Client: The target is a Csu type fimbrial protein from Collimonas: MAPCSHTQSPAAWPAARYRRHVLCIFLLLLQLAARDGRADTGDILVRVIVEGGCTIVDSGELNFGVLNPASGNPATATGTVSYWCAKGTPYTIQLGNGENYDAGKGLRQMMQEGGSGTLPYALQEPPGNPYIGNGPTPPDTFQMVATVRAEDVRNAPAAAYRDNLVITIEP

The starting minibinder is: MKIKKVEFGDVILELDENGNEIYVFIVYFFFEDENNPNPKYIFKIAPAKDKKEYEEKKEYYKSLL

Co-folded model of the target and the binder:
Amino acid sequence: MAPCSHTQSPAAWPAARYRRHVLCIFLLLLQLAARDGRADTGDILVRVIVEGGCTIVDSGELNFGVLNPASGNPATATGTVSYWCAKGTPYTIQLGNGENYDAGKGLRQMMQEGGSGTLPYALQEPPGNPYIGNGPTPPDTFQMVATVRAEDVRNAPAAAYRDNLVITIEP
Amino acid sequence: MKIKKVEFGDVILELDENGNEIYVFIVYFFFEDENNPNPKYIFKIAPAKDKKEYEEKKEYYKSLL
């Protein structure tokens, strides 16, 4: 794309072209500066897969909201999965590694939208396996907790960070 | 409803505003429910200013049983 164009014949033409190029550079720099002013955010979308004998009722996402680079505390996000398994059916809950897992470091991470930056997070393992199905009325719930270290927020480029997490409920 | 079990999640080492290491950990409190065979629980995210306080807080939370 060529947002700047050359027009024209006079011998003074180089001066006009120079001023147009300076304007295009200035506009580009303004756009870059505007992007850099955004606050960081983090969000983990959760998809729950159930095996036979179990049914999902609802699942929440793990939304960190605004990530504050000046914070001295870890960011936390919590979410709840509502589900049921057939009464008397033993089952387990398994947490996936997300779509952006770094196998070399053994770390779950969110990915920068529109870029290649990453932001590691920890996902707490589920307490108390195995479980026993209780039927649909009332459904059971499982709570998720994710954390991002304050140091990692400080070191991450300003951006929106996302991951997709799969959780499996297996009879 | 009484606490039947306390479990501790992973420890995350952080830096406070002065650069000192602090511990952040999750505490799970489990309850029995006569009408639901699955354990019910709540959790708390707790800081500790160092390893000594972390161990002391773990003992405190266990003492609530």

Consultant: All the structures and binding outcomes here are computer predictions, not measurements.

Client: What happens with Glu14→Asp and Asn36→Tyr in the binder?

Consultant: The pair is predicted to strengthen binding greatly, and this design becomes the template. The shorter Asp14 keeps glutamate's contacts with the target's Pro74, Arg149 and Ala150. It adds a salt bridge to Arg149 and a hydrogen bond to the backbone of Glu151, despite sitting near that residue's negative charge. In a binder loop, Tyr36 gives up asparagine's hydrogen bond to the target's Asp140, but rests against Pro138 and bonds to the backbone of Pro139. Aromatic rings often pack well on proline, though either mutation could account for the gain.

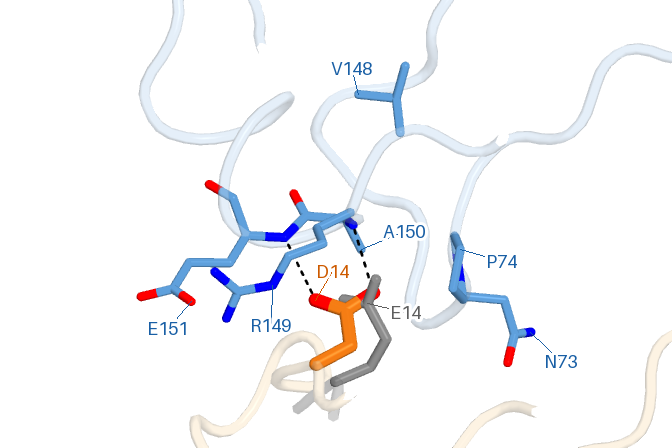
Glu14→Asp near the target's Pro74, Arg149, Ala150 and Glu151, with the old side chain gray, the new one orange and target residues blue. In every panel, a dashed line is a polar contact in that particular model; only those that persist from model to model count as bonds in the text.

Client: And Asp50→Ser?

Consultant: The predicted effect is positive, so Ser50 joins the template. Neither residue makes lasting contact with the target from this loop, and the binder's Asp14 actually loses its salt bridge. The contacts don't explain the improvement.

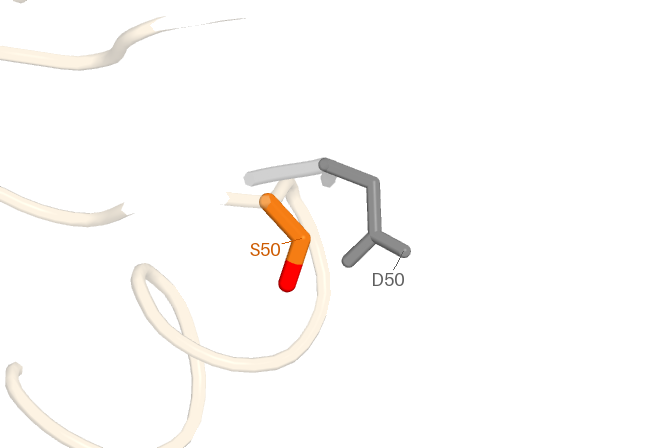
Asp50→Ser, with no target residue near enough to show.

Client: How about Asp10→Glu?

Consultant: It is predicted to be harmless but no help, so Asp10 stays. This loop residue hydrogen-bonds to the target's Gln124 through its backbone, which a slightly longer acid does equally well.

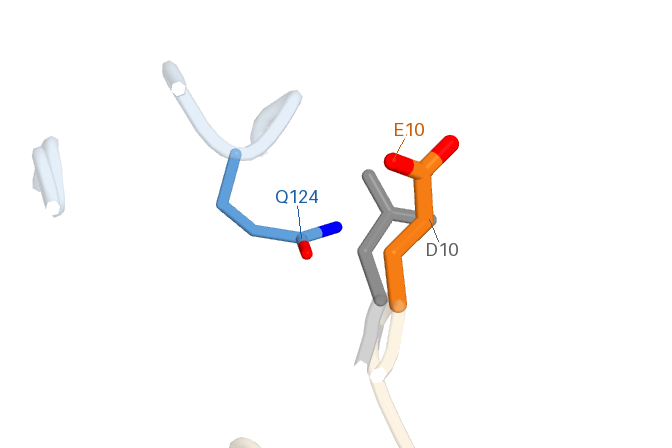
Asp10→Glu beside the target's Gln124.

Client: What about Asp14→Tyr, Leu15→Gln and Ile22→Pro together?

Consultant: That design is far inferior by the score and is dropped. In the binder's second strand, Tyr14 retains only the contact with the target's Pro74, losing the hydrogen bonds to Ala150 and Glu151. Gln15 just grazes Glu151, where leucine packed, and the backbone bonds from binder positions 15 and 16 to the target's Arg154 disappear. Pro22 loses isoleucine's contact with the target's Gly72. A bulky ring may fit poorly at 14, and proline may distort the third strand, but their effects can't be separated.

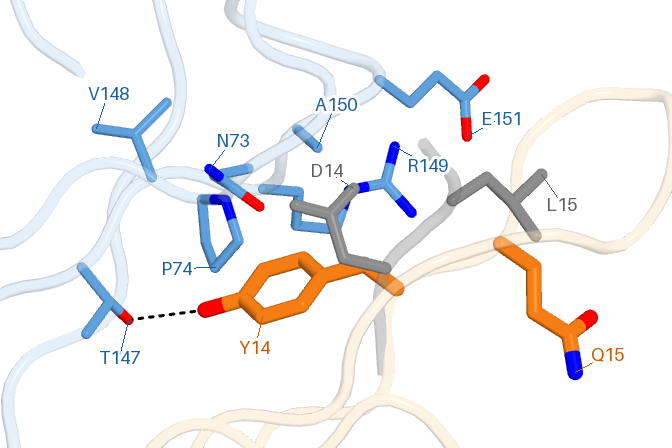
Asp14→Tyr and Leu15→Gln near the target's Pro74, Arg149, Ala150 and Glu151.

Client: What does Asp10→Ser do?

Consultant: It is predicted to weaken binding, so the template keeps aspartate. The backbone bond to the target's Gln124 survives, while the binder's Asp14 loses its packing on Ala150 and its bond to Glu151. Since glutamate is tolerated at 10, negative charge may matter there, although no direct contact shows why.

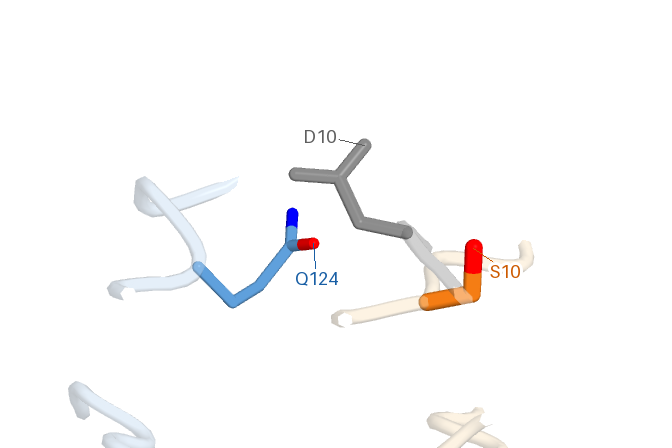
Asp10→Ser next to the target's Gln124.

Client: And Val24→Ala with Tyr41→His?

Consultant: Predicted binding diminishes sharply, and neither is kept. In the third strand, Val24 packs against the target's Pro74, which alanine hardly reaches. In the fourth, His41 still lies on the target's Pro127, but with a smaller, more polar ring. The binder's Tyr36 also loses a hydrogen bond it makes to Asp140 in the template. Poorer cover of the target's prolines is a plausible cause, though either mutation might dominate.

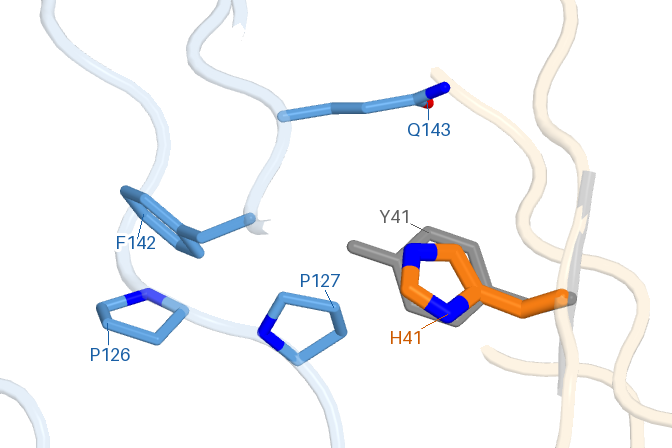
Tyr41→His near the target's Pro126, Pro127, Phe142 and Gln143.

Client: How does Leu15→Ala fare?

Consultant: The predicted effect is neutral, and the template is unchanged. Alanine gives up leucine's packing on the target's Glu151 but keeps the backbone bond to Arg154, and the binder's Asp14 regains its salt bridge to Arg149. The leucine side chain seems dispensable.

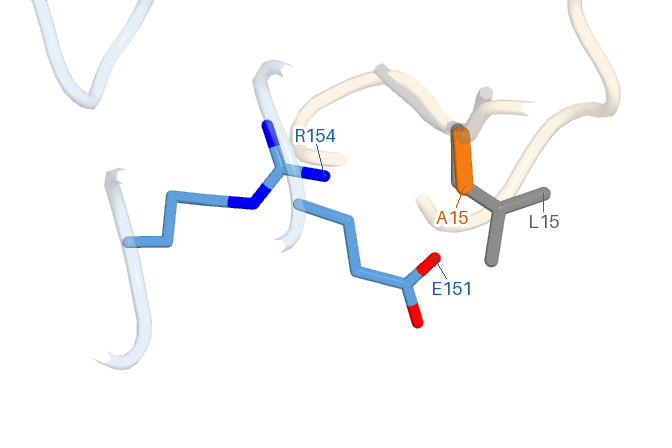
Leu15→Ala beside the target's Glu151 and Arg154.

Client: And Asp16→Glu?

Consultant: The predicted effect is strongly negative, so it is rejected. In the template, Asp16 sits against the target's Gly72 and bonds through its backbone to Arg154. With glutamate, the complex has no reliable predicted arrangement, so there are no new contacts to compare. The charge is the same, which suggests that the extra length is hard to accommodate.

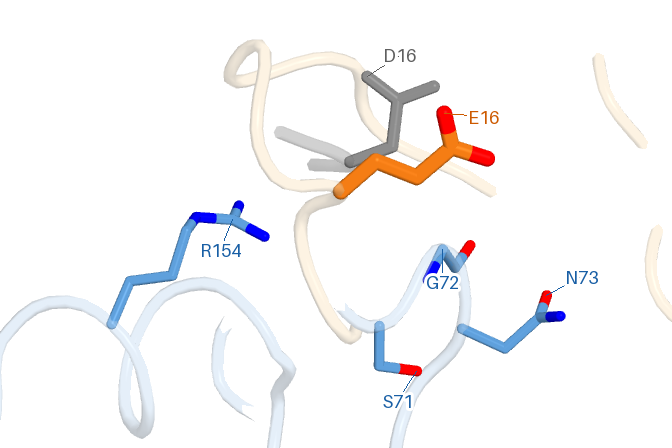
Asp16→Glu overlaid on the template's pose, near the target's Ser71, Gly72, Asn73 and Arg154.

Client: What about Asp16→Pro, Glu17→Asp and Phe43→Leu?

Consultant: This design is inferior by the score and isn't carried forward. Asp17 gains a salt bridge to the target's Arg154, which glutamate only brushed. However, Pro16 loses aspartate's contact with Gly72, and the backbone bonds from binder positions 15 and 16 to Arg154 are gone. In the fourth strand, Leu43 keeps the target's Gln143 and Val145 but misses Thr78. Proline restricts the backbone and lacks an amide hydrogen, so it is a reasonable suspect, though untested alone.

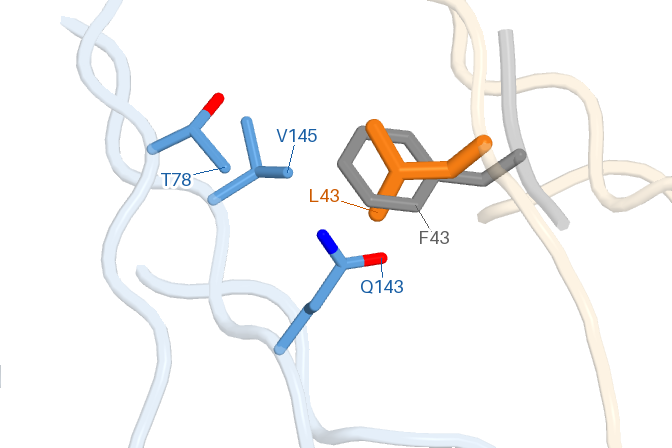
Phe43→Leu beside the target's Thr78, Gln143 and Val145.

Client: What if the mutation is Glu17→Lys?

Consultant: Predicted binding is about the same, so Glu17 remains. Glutamate only skims the target's Ala70, Ser71, Gly72 and Arg154, and lysine just grazes Arg154. Reversing the charge probably matters little because this loop residue is so loosely engaged.

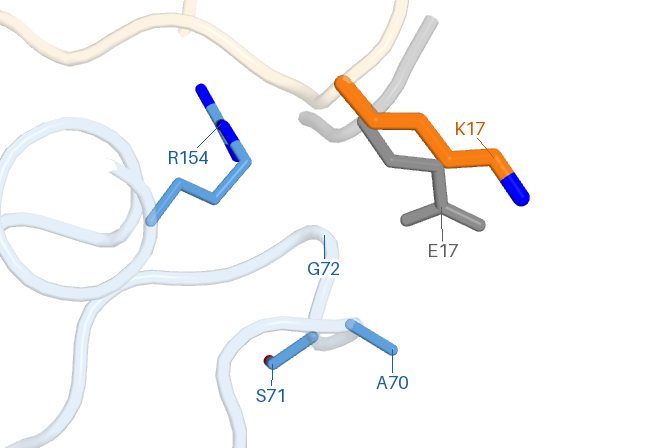
Glu17→Lys near the target's Ala70, Ser71, Gly72 and Arg154.

Client: And Glu17→Asp with Ile26→Val and Phe30→Gln?

Consultant: The combination is predicted to be harmful, and the template stands. Asp17 stays at the fringe, this time without a salt bridge. In the third strand, the shorter Val26 keeps the target's Gln124 but no longer reaches Val145, while polar Gln30 loses phenylalanine's packing on Pro127. Since position 17 tolerates even lysine, the lost hydrophobic contacts are the likelier cause.

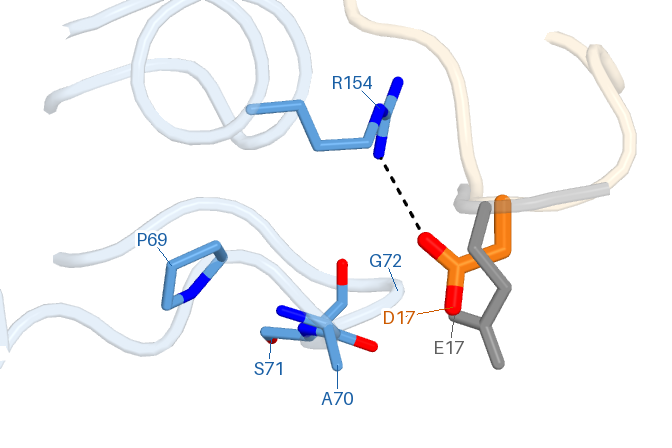
Glu17→Asp near the target's Pro69, Ala70, Ser71, Gly72 and Arg154.

Client: How about Glu17→Ser?

Consultant: By the score it is level with the template, and it isn't adopted. Serine makes only glancing contact with the target's Gly72 and Arg154, again suggesting that this side chain contributes little.

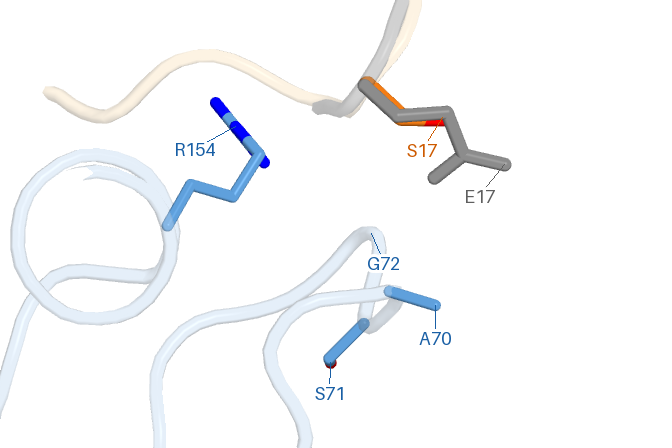
Glu17→Ser beside the target's Ala70, Ser71, Gly72 and Arg154.

Client: What comes of Ile12→Phe and Phe30→Tyr?

Consultant: They are predicted to weaken binding severely, and both are discarded. In the template, Ile12 packs from the second strand against the target's Thr147 and Arg149, while Phe30 lies on Pro127. The mutant can't be placed on the target with confidence. A ring at 12 or an added hydroxyl at 30 might crowd the fit, but that is conjecture.

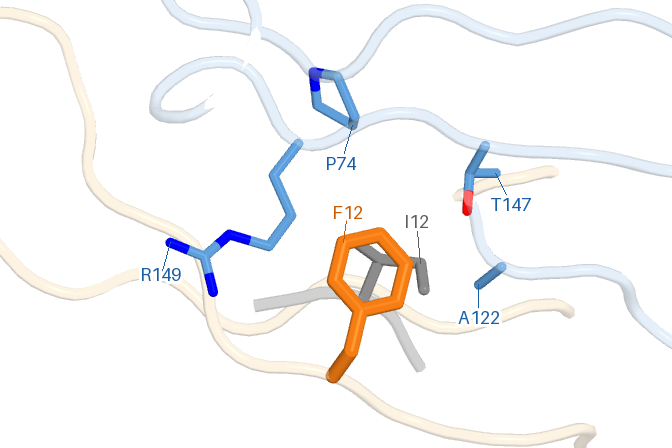
Ile12→Phe near the target's Pro74, Ala122, Thr147 and Arg149.

Client: And Asp16→Glu, Glu17→Gln and Ile45→Val?

Consultant: The design is far inferior by the score, so none is retained. Again no dependable pose emerges, leaving it unclear what becomes of Ile45's packing on the target's Thr76. Asp16→Glu has a similar predicted effect alone, so it could be enough to explain this one.

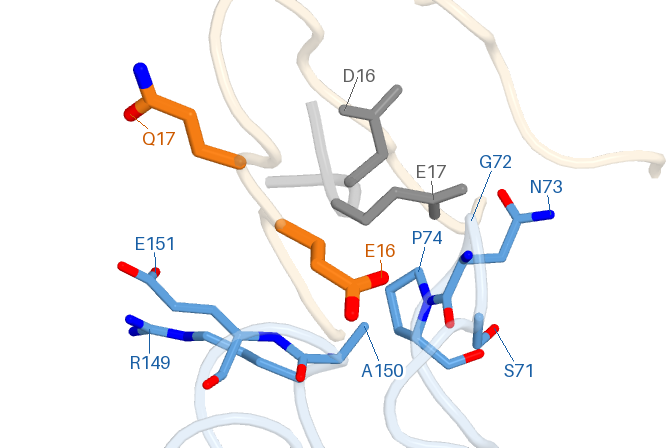
Asp16→Glu and Glu17→Gln overlaid on the template's pose, near the target's Ser71, Gly72, Asn73 and Glu151.

Client: What about Leu15→Lys, Phe43→Pro and Pro47→Ile?

Consultant: Together they are predicted to boost binding, and all three enter the template. Lys15 preserves leucine's packing on the target's Glu151 and the backbone bond to Arg154, and its positive tip adds a salt bridge to Glu151. Pro43 loses the target's Thr78 but still meets Gln143 and Val145. Further along the fourth strand, Ile47 packs against the target's Asn73 and Pro74, where proline had no stable contact. The charge pairing and the new packing could both help, but no single mutation can be credited.

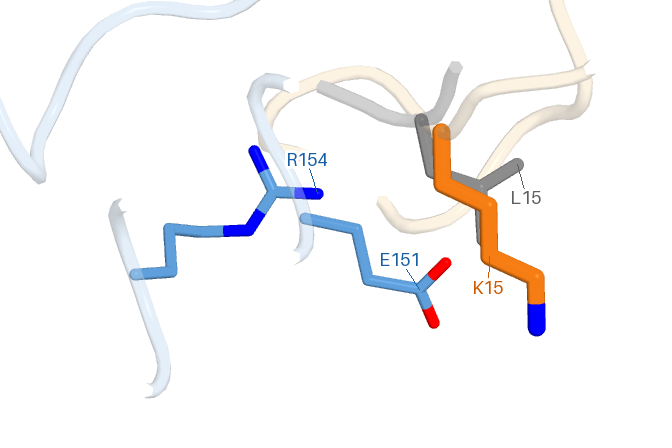
Leu15→Lys beside the target's Glu151 and Arg154.

Client: And Pro37→Val?

Consultant: It is predicted to be helpful, and Val37 goes into the template. Proline packs on the target's Ile132 and Asn134. Valine keeps the hydrophobic contact with Ile132 and forms a backbone hydrogen bond to Asn134, plausibly because it has the amide hydrogen that proline lacks. The binder's Asn35 also settles against the target's Pro138. Lys15 loses its salt bridge, so that pairing seems not to be essential.

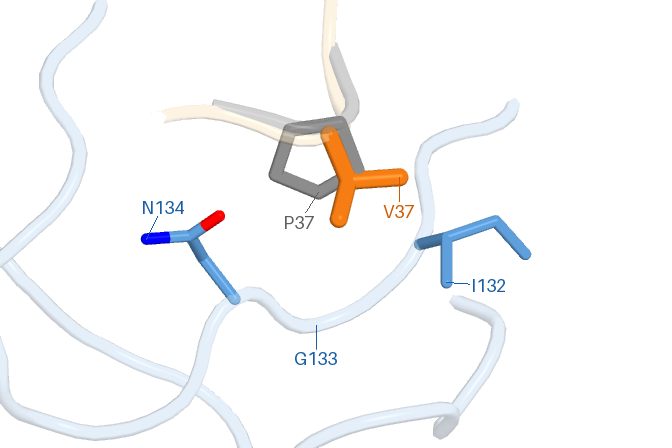
Pro37→Val near the target's Ile132, Gly133 and Asn134.

Client: How does Leu13→Pro do?

Consultant: Predicted binding is essentially unchanged, and Leu13 stays. Either residue makes only faint contact with the target's Arg149, which may be why this strand position accepts proline.

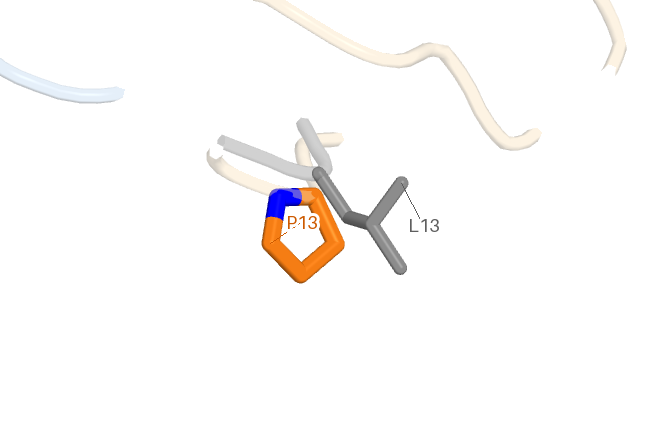
Leu13→Pro, with no target residue close enough to draw.

Client: Which design is best overall?

Consultant: The one combining Glu14→Asp, Leu15→Lys, Asn36→Tyr, Pro37→Val, Phe43→Pro, Pro47→Ile and Asp50→Ser. It is far superior to the start by the score, and its interface is predicted with confidence.

Its sequence is: MKIKKVEFGDVILDKDENGNEIYVFIVYFFFEDENYVNPKYIPKIAIAKSKKEYEEKKEYYKSLL

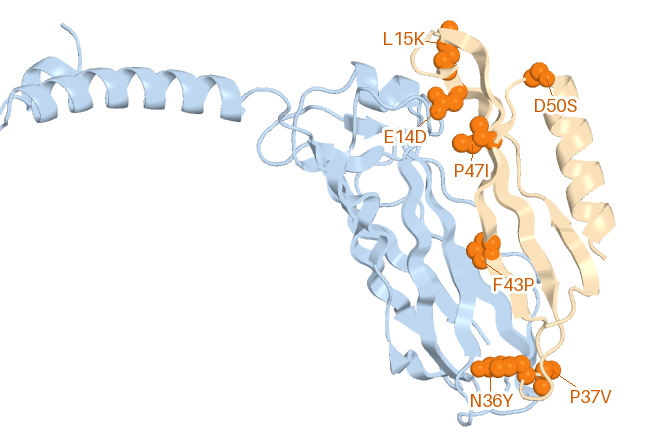
The final complex, with the target pale blue, the binder pale orange and side chains that differ from the start as orange spheres.

Client: So what does this target want from a binder?

Consultant: The predictions favor short acids at binder positions 14 and 16, with Asp14 bonding to the backbone of the target's Ala150 and Glu151, and the backbone of 15 and 16 bonding to Arg154. They also favor an acid at 10.

Across the binder's strands, they favor hydrophobic or aromatic side chains: Val24 and Ile47 on the target's Pro74, Ile26 and Ile45 on Val145, and Tyr28, Phe30 and Tyr41 on Pro127. In the binder's loop, the favored design has Tyr36 on the target's Pro138, Val37 packing on Ile132 with its backbone bonded to Asn134, and Asn38 bonding to Tyr91 and Asp140. Several of these preferences rest on grouped mutations or on contacts alone.

Binder positions 13, 15 and 17 appear tolerant. The predictions argue most clearly against glutamate at 16, and also against serine at 10. Less certainly, they disfavor bulky rings at 12 and 14, proline at 16 and 22, and smaller or more polar residues at 24, 26, 30 and 41.